The site on this target, a putative restriction endonuclease domain-containing protein from Cyanophyceae, poses a problem of mixed chemistry. Leucines, isoleucines and aromatic rings lie among charged side chains and exposed backbone, spread over helix, strand and loop. A binder has to cover the greasy parts without stranding polar groups that would otherwise bond to water.

Target sequence: MTTVLNLKPLQDKMQEYLASGLRLGWLINYQDRQVEIYREGTGVDVVAMPVVLSGEEILPGFRLEIL

Starting nanobody: QVQLVESGGGLVQPGGSLRLSCAASGSTSSFFARGWYRQAPGKQRELVAHIFDNGITNYADSVKGRFTISRDNAKNTVYLQMNSLKPEDTAVYYCNELEQEGGVIRPFGGGGYNSWGQGTQVTVSS

A model of the two together, with the target as the first chain:
Amino acid sequence: MTTVLNLKPLQDKMQEYLASGLRLGWLINYQDRQVEIYREGTGVDVVAMPVVLSGEEILPGFRLEIL
Amino acid sequence: QVQLVESGGGLVQPGGSLRLSCAASGSTSSFFARGWYRQAPGKQRELVAHIFDNGITNYADSVKGRFTISRDNAKNTVYLQMNSLKPEDTAVYYCNELEQEGGVIRPFGGGGYNSWGQGTQVTVSS
């Protein structure tokens, strides 16, 4: 099993944040080299690294490059 | 719970300088990045500058060479030194941050998740 230990608690925490009003958040999984992008109302997107994460309309102009 | 408060704005003449402060109170997580955004009347809010927890900085092209972002960890404060101010810099300046806990990164502003504080007005006029 090559999954990151304790990933499920972090995923649960992200869902709690969404329920509390979070509109954009990232769960960065360096072990599996992927990012889970949490957005209000649209579910979770999973993208592989390398990736450029955008702040979208929440933090306009913010970008984070992960190689 | 973290609260971010902006201060240091004012009225200055073109070519003048101001230093903005973004002070944080409370701290249950470390910040991943903290930055300054601005919004002029009738325009979209835009990123001005940010500083990562590892000290790396980034600037919008329009302010590069004139503005400097820095931090004072002892005061839990991030500063924006603005030099050679132009009328185009007139805006309300807001502070916001990305907080991190484990692998989780999320925006947190002065009023909570995905929110903005009142900001601090910068006016550059003769």

Numbering runs sequentially along each chain and follows no antibody scheme. All structures and outcomes here are computational predictions, untested in the laboratory.

At the start, the binder's CDR3 lies against the target's helix at L10 to Y17 and hydrogen bonds to the strand at W26 and I28. CDR1, CDR2 and the framework meet the target from L59 to L64. Each step makes edits to the parent sequence, meaning the best design so far, and is compared with it.

## Step 1: H50V

The binder's H50, in CDR2, rests against target F62. With valine there, the design is a better predicted binder, and H50V is carried forward.

V50 keeps the F62 contact. Elsewhere, binder E101 gains a hydrogen bond to target Y17, and binder F52 leaves target L64. A nonpolar side chain probably suits the phenyl ring better than an imidazole, whose nitrogens need partners.

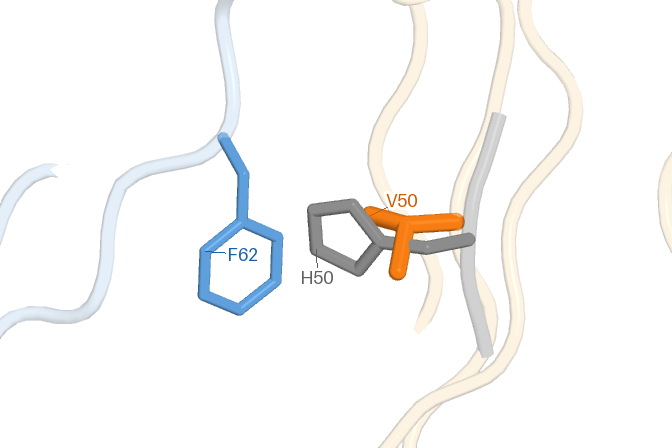
H50V beside target F62, with the old side chain in gray, the new one in orange and target residues in blue. In every panel, a dashed line is a polar contact in that particular model; the text follows the consensus of the predictions, so the two can differ.

## Step 2: L98F and R106H

Both edits fall in CDR3, where L98 touches target W26, L59 and F62, and R106 lies along target Y17 and L22. The pair is computed to be strongly unfavorable and is dropped.

The binder can no longer be placed reliably. Phenylalanine may crowd the leucine's space, or histidine may lack arginine's reach, but the effects cannot be separated.

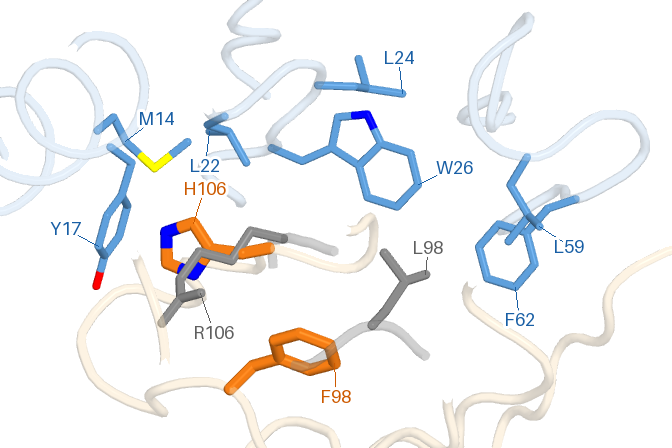
L98F and R106H, with target residues including Y17, L22, W26, L59 and F62.

## Step 3: E101R

E101, in CDR3, hydrogen bonds to target Y17 in the parent sequence. Reversing its charge gives a far poorer predicted binder, so glutamate stays.

R101 finds no lasting partner on the target. A likely reason is target K13, which forms a salt bridge with E101 in the starting design and would repel an arginine.

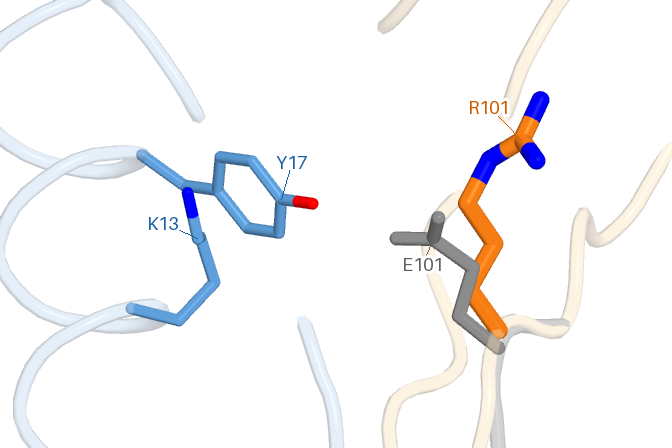
E101R near target K13 and Y17.

## Step 4: I105N

I105, in CDR3, bonds backbone to backbone with target W26, while its side chain covers W26 and I28. The asparagine variant is predicted to bind much worse and is set aside.

No dependable binding geometry emerges. Asparagine could in principle make the same backbone bond, so the cost probably comes from putting an amide on a hydrophobic surface and losing a beta-branched residue that favors strand pairing.

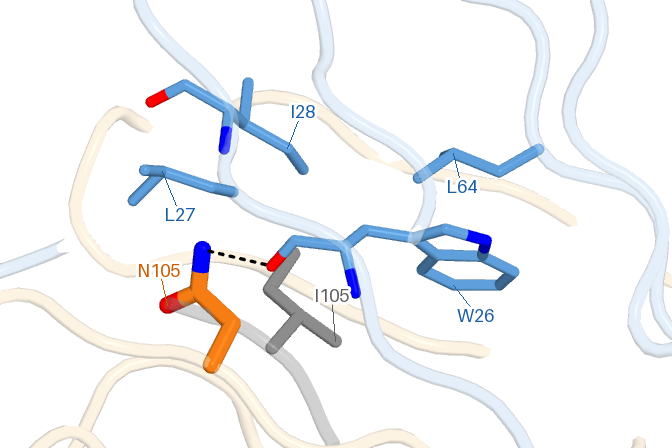
I105N with target W26, L27, I28 and L64.

## Step 5: E101G and G109F

These CDR3 edits remove the glutamate that bonds to target Y17 and put a ring on G109, which has no regular contact with the target. By the score the result is far inferior, and neither edit is kept.

The binder's position becomes uncertain. Losing the carboxylate could be responsible, as could restricting a glycine the loop needs for turning; this step isolates neither.

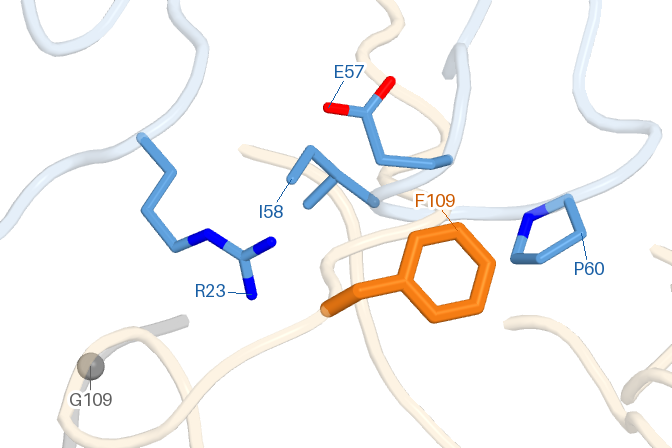
G109F in the variant laid onto the parent's pose, with target R23, E57, I58 and P60.

## Step 6: N96Y

N96, at the base of CDR3, touches target L59. Tyrosine here is computed to be unfavorable, and the parent sequence stands.

Y96 still meets L59, and binder Y37 gains hydrogen bonds to the backbone of target L59 and P60. However, binder L47 loses its backbone bond to P60 and its contact with G61, and V50 comes away from F62. The larger ring seems to disturb the fit of its neighbors against this target loop.

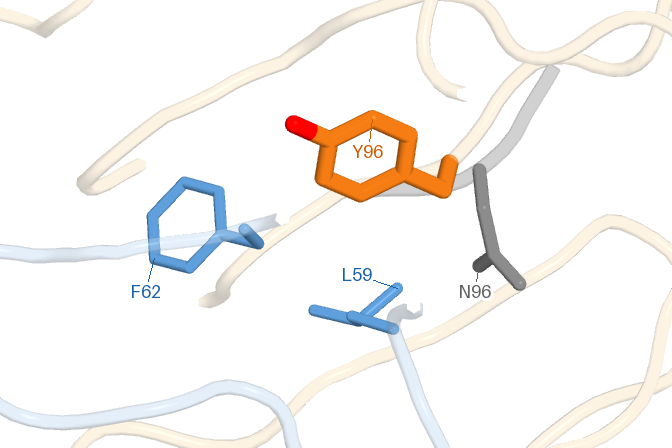
N96Y beside target L59 and F62.

## Step 7: V104K

V104, in CDR3, sits against M14 and Y17 of the target's helix. Lysine makes the design a much poorer predicted binder and is not retained.

The prediction fails to settle on a complex. The edit brings a positive charge onto a largely nonpolar patch close to target K13, so both desolvation and repulsion are plausible costs.

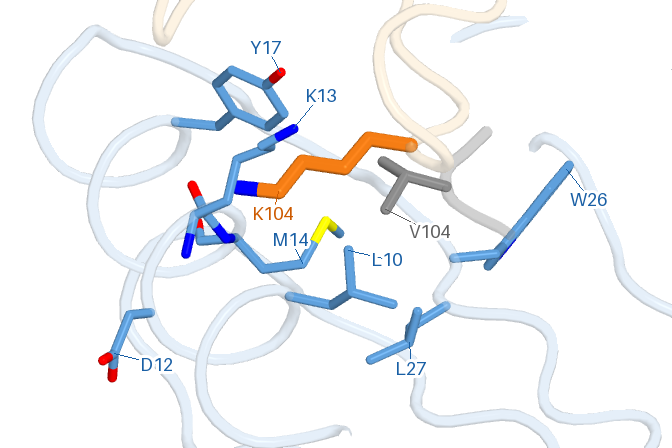
V104K in the variant laid onto the parent's pose, with target residues including L10, K13, M14 and Y17.

## Step 8: F52V

The ring of F52, in CDR2, meets target F62. Shrinking it to valine is computed to be highly unfavorable, so phenylalanine remains.

V52 makes no persistent contact, and a new hydrogen bond from binder R106 to target Y17 does not compensate. Valine is apparently too short to reach F62 from here, although it reaches that residue from position 50.

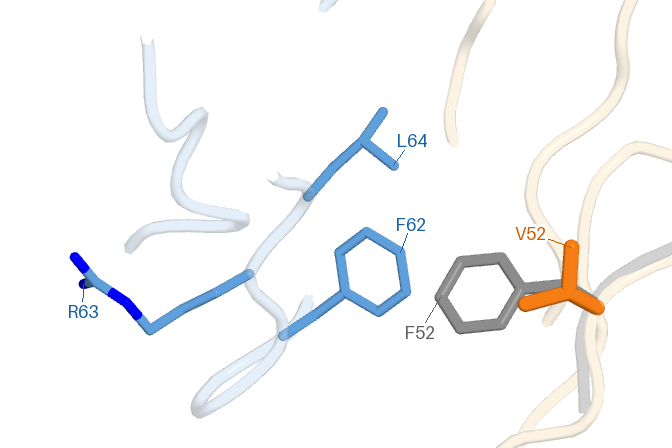
F52V near target F62, R63 and L64.

## Step 9: L98F and N114Y

L98 contacts target W26, L59 and F62, and N114, late in CDR3, now touches target I58. With aromatic residues at both positions, the design is predicted to bind worse, and the edits are discarded.

F98 keeps the leucine's partners, and Y114 reaches both I58 and L59. Binder R106 gains a hydrogen bond to target Y17, while binder L47 loses its backbone bond to target P60. These contacts do not clearly explain the decline. They do show that F98 can be accommodated, so it need not be the sole cause of the larger drop in step 2.

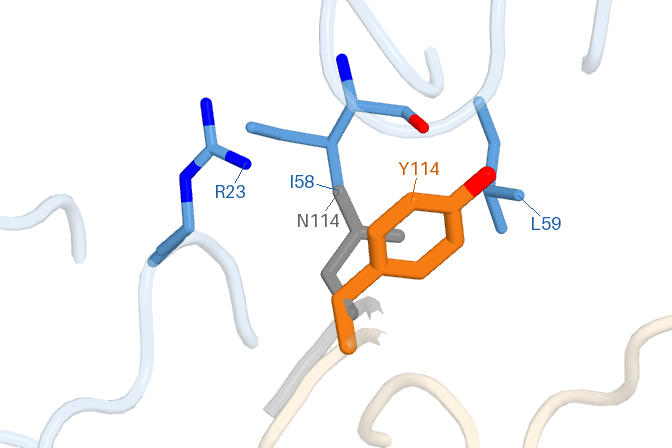
N114Y with target R23, I58 and L59.

## Step 10: V50W

V50, the CDR2 residue introduced in step 1, touches only target F62. Tryptophan in its place is far superior by the score, and V50W enters the parent sequence.

W50 spans target L59 and F62. Binder Y37 now hydrogen bonds to the backbone of L59 and P60, and binder L47 gives up its backbone bond to P60 while gaining contact with F62. Binder E101 and V104 both lose touch with target Y17. Taken with step 1, this suggests that position 50 rewards nonpolar surface, and that the broad indole covers more of the target loop than valine or histidine can.

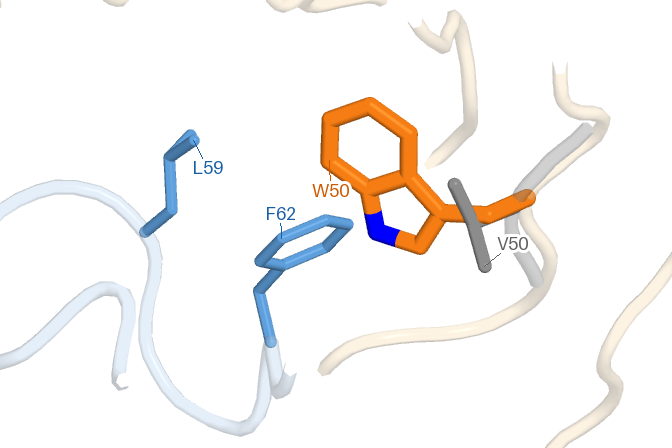
V50W against target L59 and F62.

## Step 11: P107I

P107, in the middle of CDR3, lies against target I58. The isoleucine variant is predicted to bind far worse, and proline is kept.

I107 touches target L24, W26 and L59, but the binder shifts on the target, and its G110 and G111 lose their hydrogen bonds to target R23. Proline probably holds the loop in a shape that supports those bonds, and extra hydrophobic contact does not make up for it.

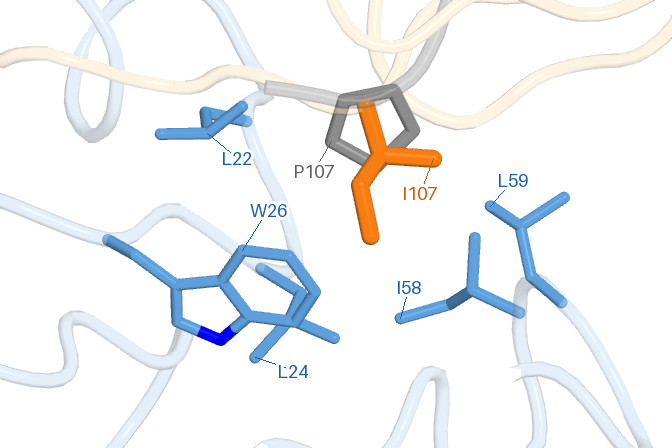
P107I among target L22, L24, W26, I58 and L59.

## Step 12: G103V and V104I

In CDR3, G103 makes a backbone-to-backbone hydrogen bond with target I28, and V104 now contacts target L10 and M14. Enlarging both is computed to be favorable, and both edits are carried forward.

V103 preserves the backbone bond and adds side-chain contact with target L27 and I28. I104 lies against K13, M14 and Y17, and binder E101 regains its bond to Y17. Branched hydrophobic residues plausibly fill the space along strand and helix while favoring an extended backbone, though neither edit can be credited alone.

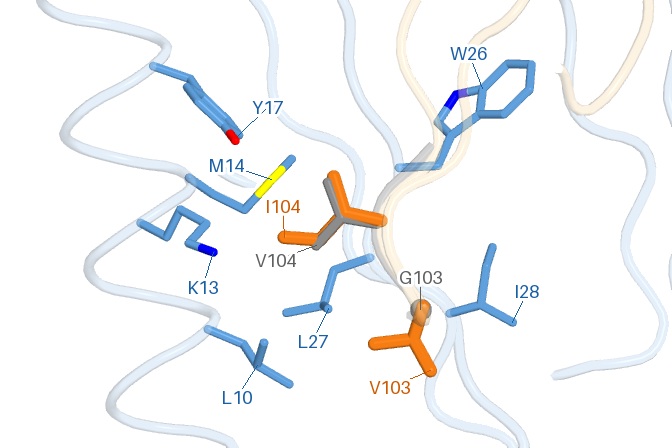
G103V and V104I, with target residues including K13, M14, Y17, L27 and I28.

## Step 13: I105V and Y113Q

I105 pairs with the backbone of target W26 and covers W26 and I28, while Y113, further along CDR3, leans on target R23. The two edits leave predicted binding essentially unchanged, so the parent sequence is retained.

V105 keeps the isoleucine's contacts, Q113 only grazes R23, and binder V103 loses side-chain contact with I28. Unless the edits offset each other, position 105 accepts a smaller residue that is still branched and nonpolar, and the ring at 113 adds little.

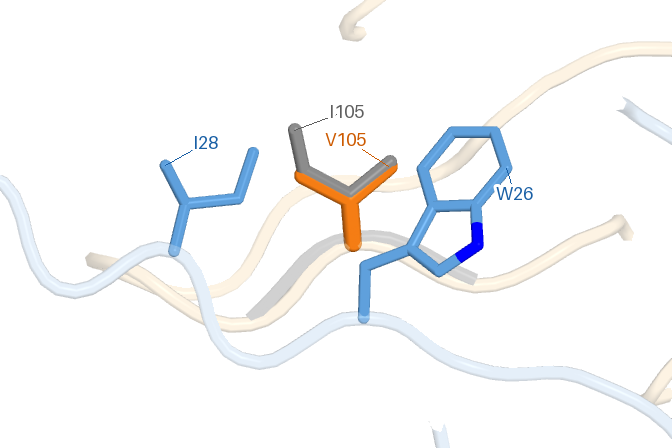
I105V beside target W26 and I28.

## Step 14: F32M

F32, in CDR1, rests on target L64. The methionine design is inferior by the score and goes no further.

M32 still reaches L64, but binder G110, G111 and Y113 all lose their contacts with target R23. The rigid ring may help brace the binder's loops, although the local contacts do not explain the loss at R23.

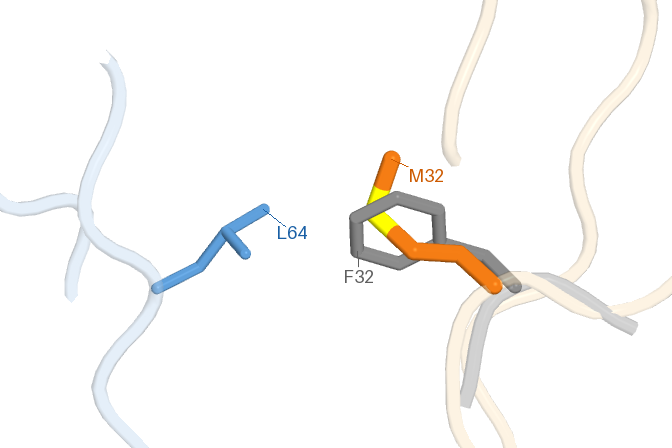
F32M next to target L64.

## Step 15: G110P

G110, in CDR3, hydrogen bonds backbone to backbone with target R23. Proline here yields a poorer predicted binder, so glycine stays.

P110 has no stable contact with the target. Binder G111 also loses its bond to R23, and Y113 moves from R23 to target S20, G21 and L22. Proline lacks an amide hydrogen and cannot adopt many of glycine's backbone angles, and either property could undo this pairing.

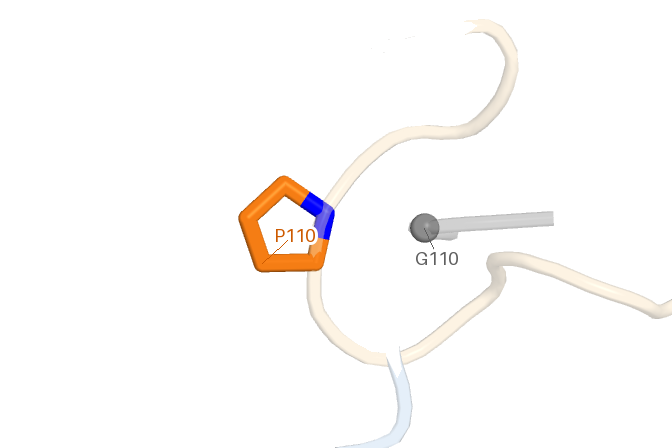
G110P with the old binder laid onto the new pose, where no target residue is close enough to be drawn.

## Step 16: L98E

L98 in CDR3 still sits among target W26, L59 and F62. Glutamate is computed to be very unfavorable there and is rejected.

The binder has no well-defined place on the target. A carboxylate among these hydrophobic side chains would likely shed its water with no positive charge to offset the cost.

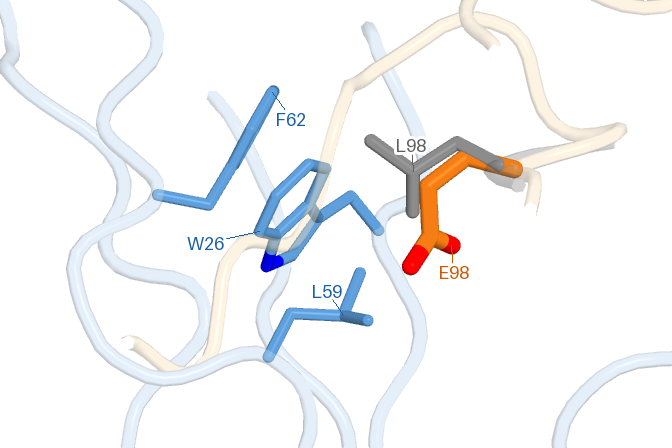
L98E in the variant laid onto the parent's pose, with target W26, L59 and F62.

## Step 17: L98G

This edit removes the side chain through which binder L98 touches target W26, L59 and F62. The design is predicted to bind much worse, leaving the parent sequence in place.

Again the modelled complex is unreliable. Glycine adds no charge, so the leucine's nonpolar bulk probably matters in itself, though a looser CDR3 backbone may also contribute.

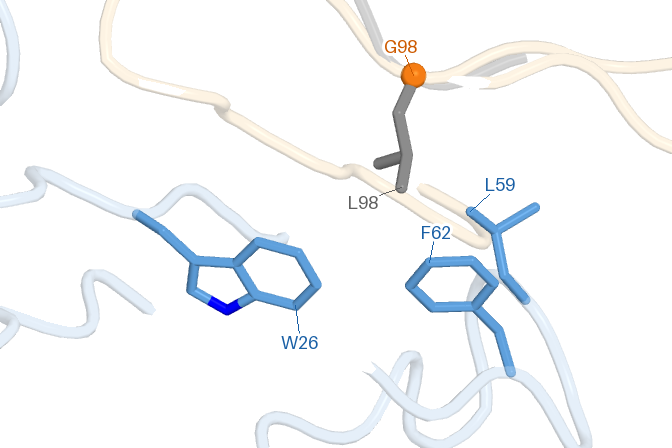
L98G in the variant laid onto the parent's pose, with target W26, L59 and F62.

## The resulting design

The best design is the one from step 12, which differs from the start by H50W, G103V and V104I. It is a far better predicted binder than the starting nanobody, and its interface is modelled with confidence.

Final sequence: QVQLVESGGGLVQPGGSLRLSCAASGSTSSFFARGWYRQAPGKQRELVAWIFDNGITNYADSVKGRFTISRDNAKNTVYLQMNSLKPEDTAVYYCNELEQEGVIIRPFGGGGYNSWGQGTQVTVSS

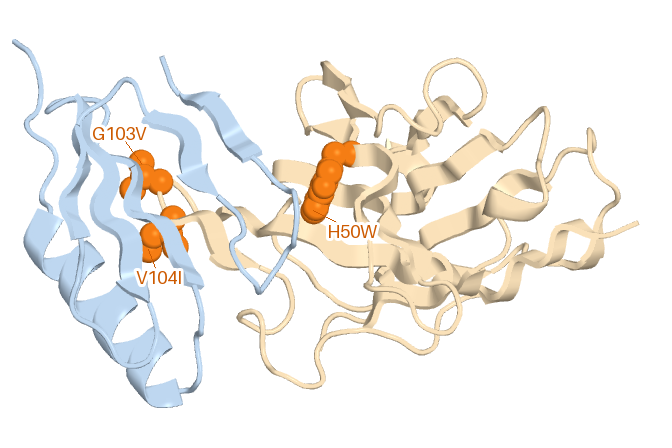
The whole final complex, with the target in pale blue, the binder in pale orange and the side chains that differ from the start as orange spheres.

## What this target wants

The predictions favor broad hydrophobic cover of target W26, L59, F62 and L64. That means tryptophan at binder position 50, leucine at 98, and phenylalanine at 52 and 32. Beside them, binder Y37 bonds to the backbone of the target loop, and the small N96 is preferred to tyrosine.

Along the target's strand and helix, they favor branched nonpolar residues at binder positions 103 to 105, with backbone hydrogen bonds to target W26 and I28. The acidic E101 complements target K13 and Y17. Binder P107 and G110 appear to preserve the loop shape that lets G110 and G111 bond to target R23.

The predictions argue against charge at binder positions 98 and 104, a polar amide at 105, a positive residue at 101, and trimming the side chains at 52 or 98. Added hydrophobic bulk is favored only selectively, and appears to help where it extends contact while leaving CDR3's backbone bonds to the target intact.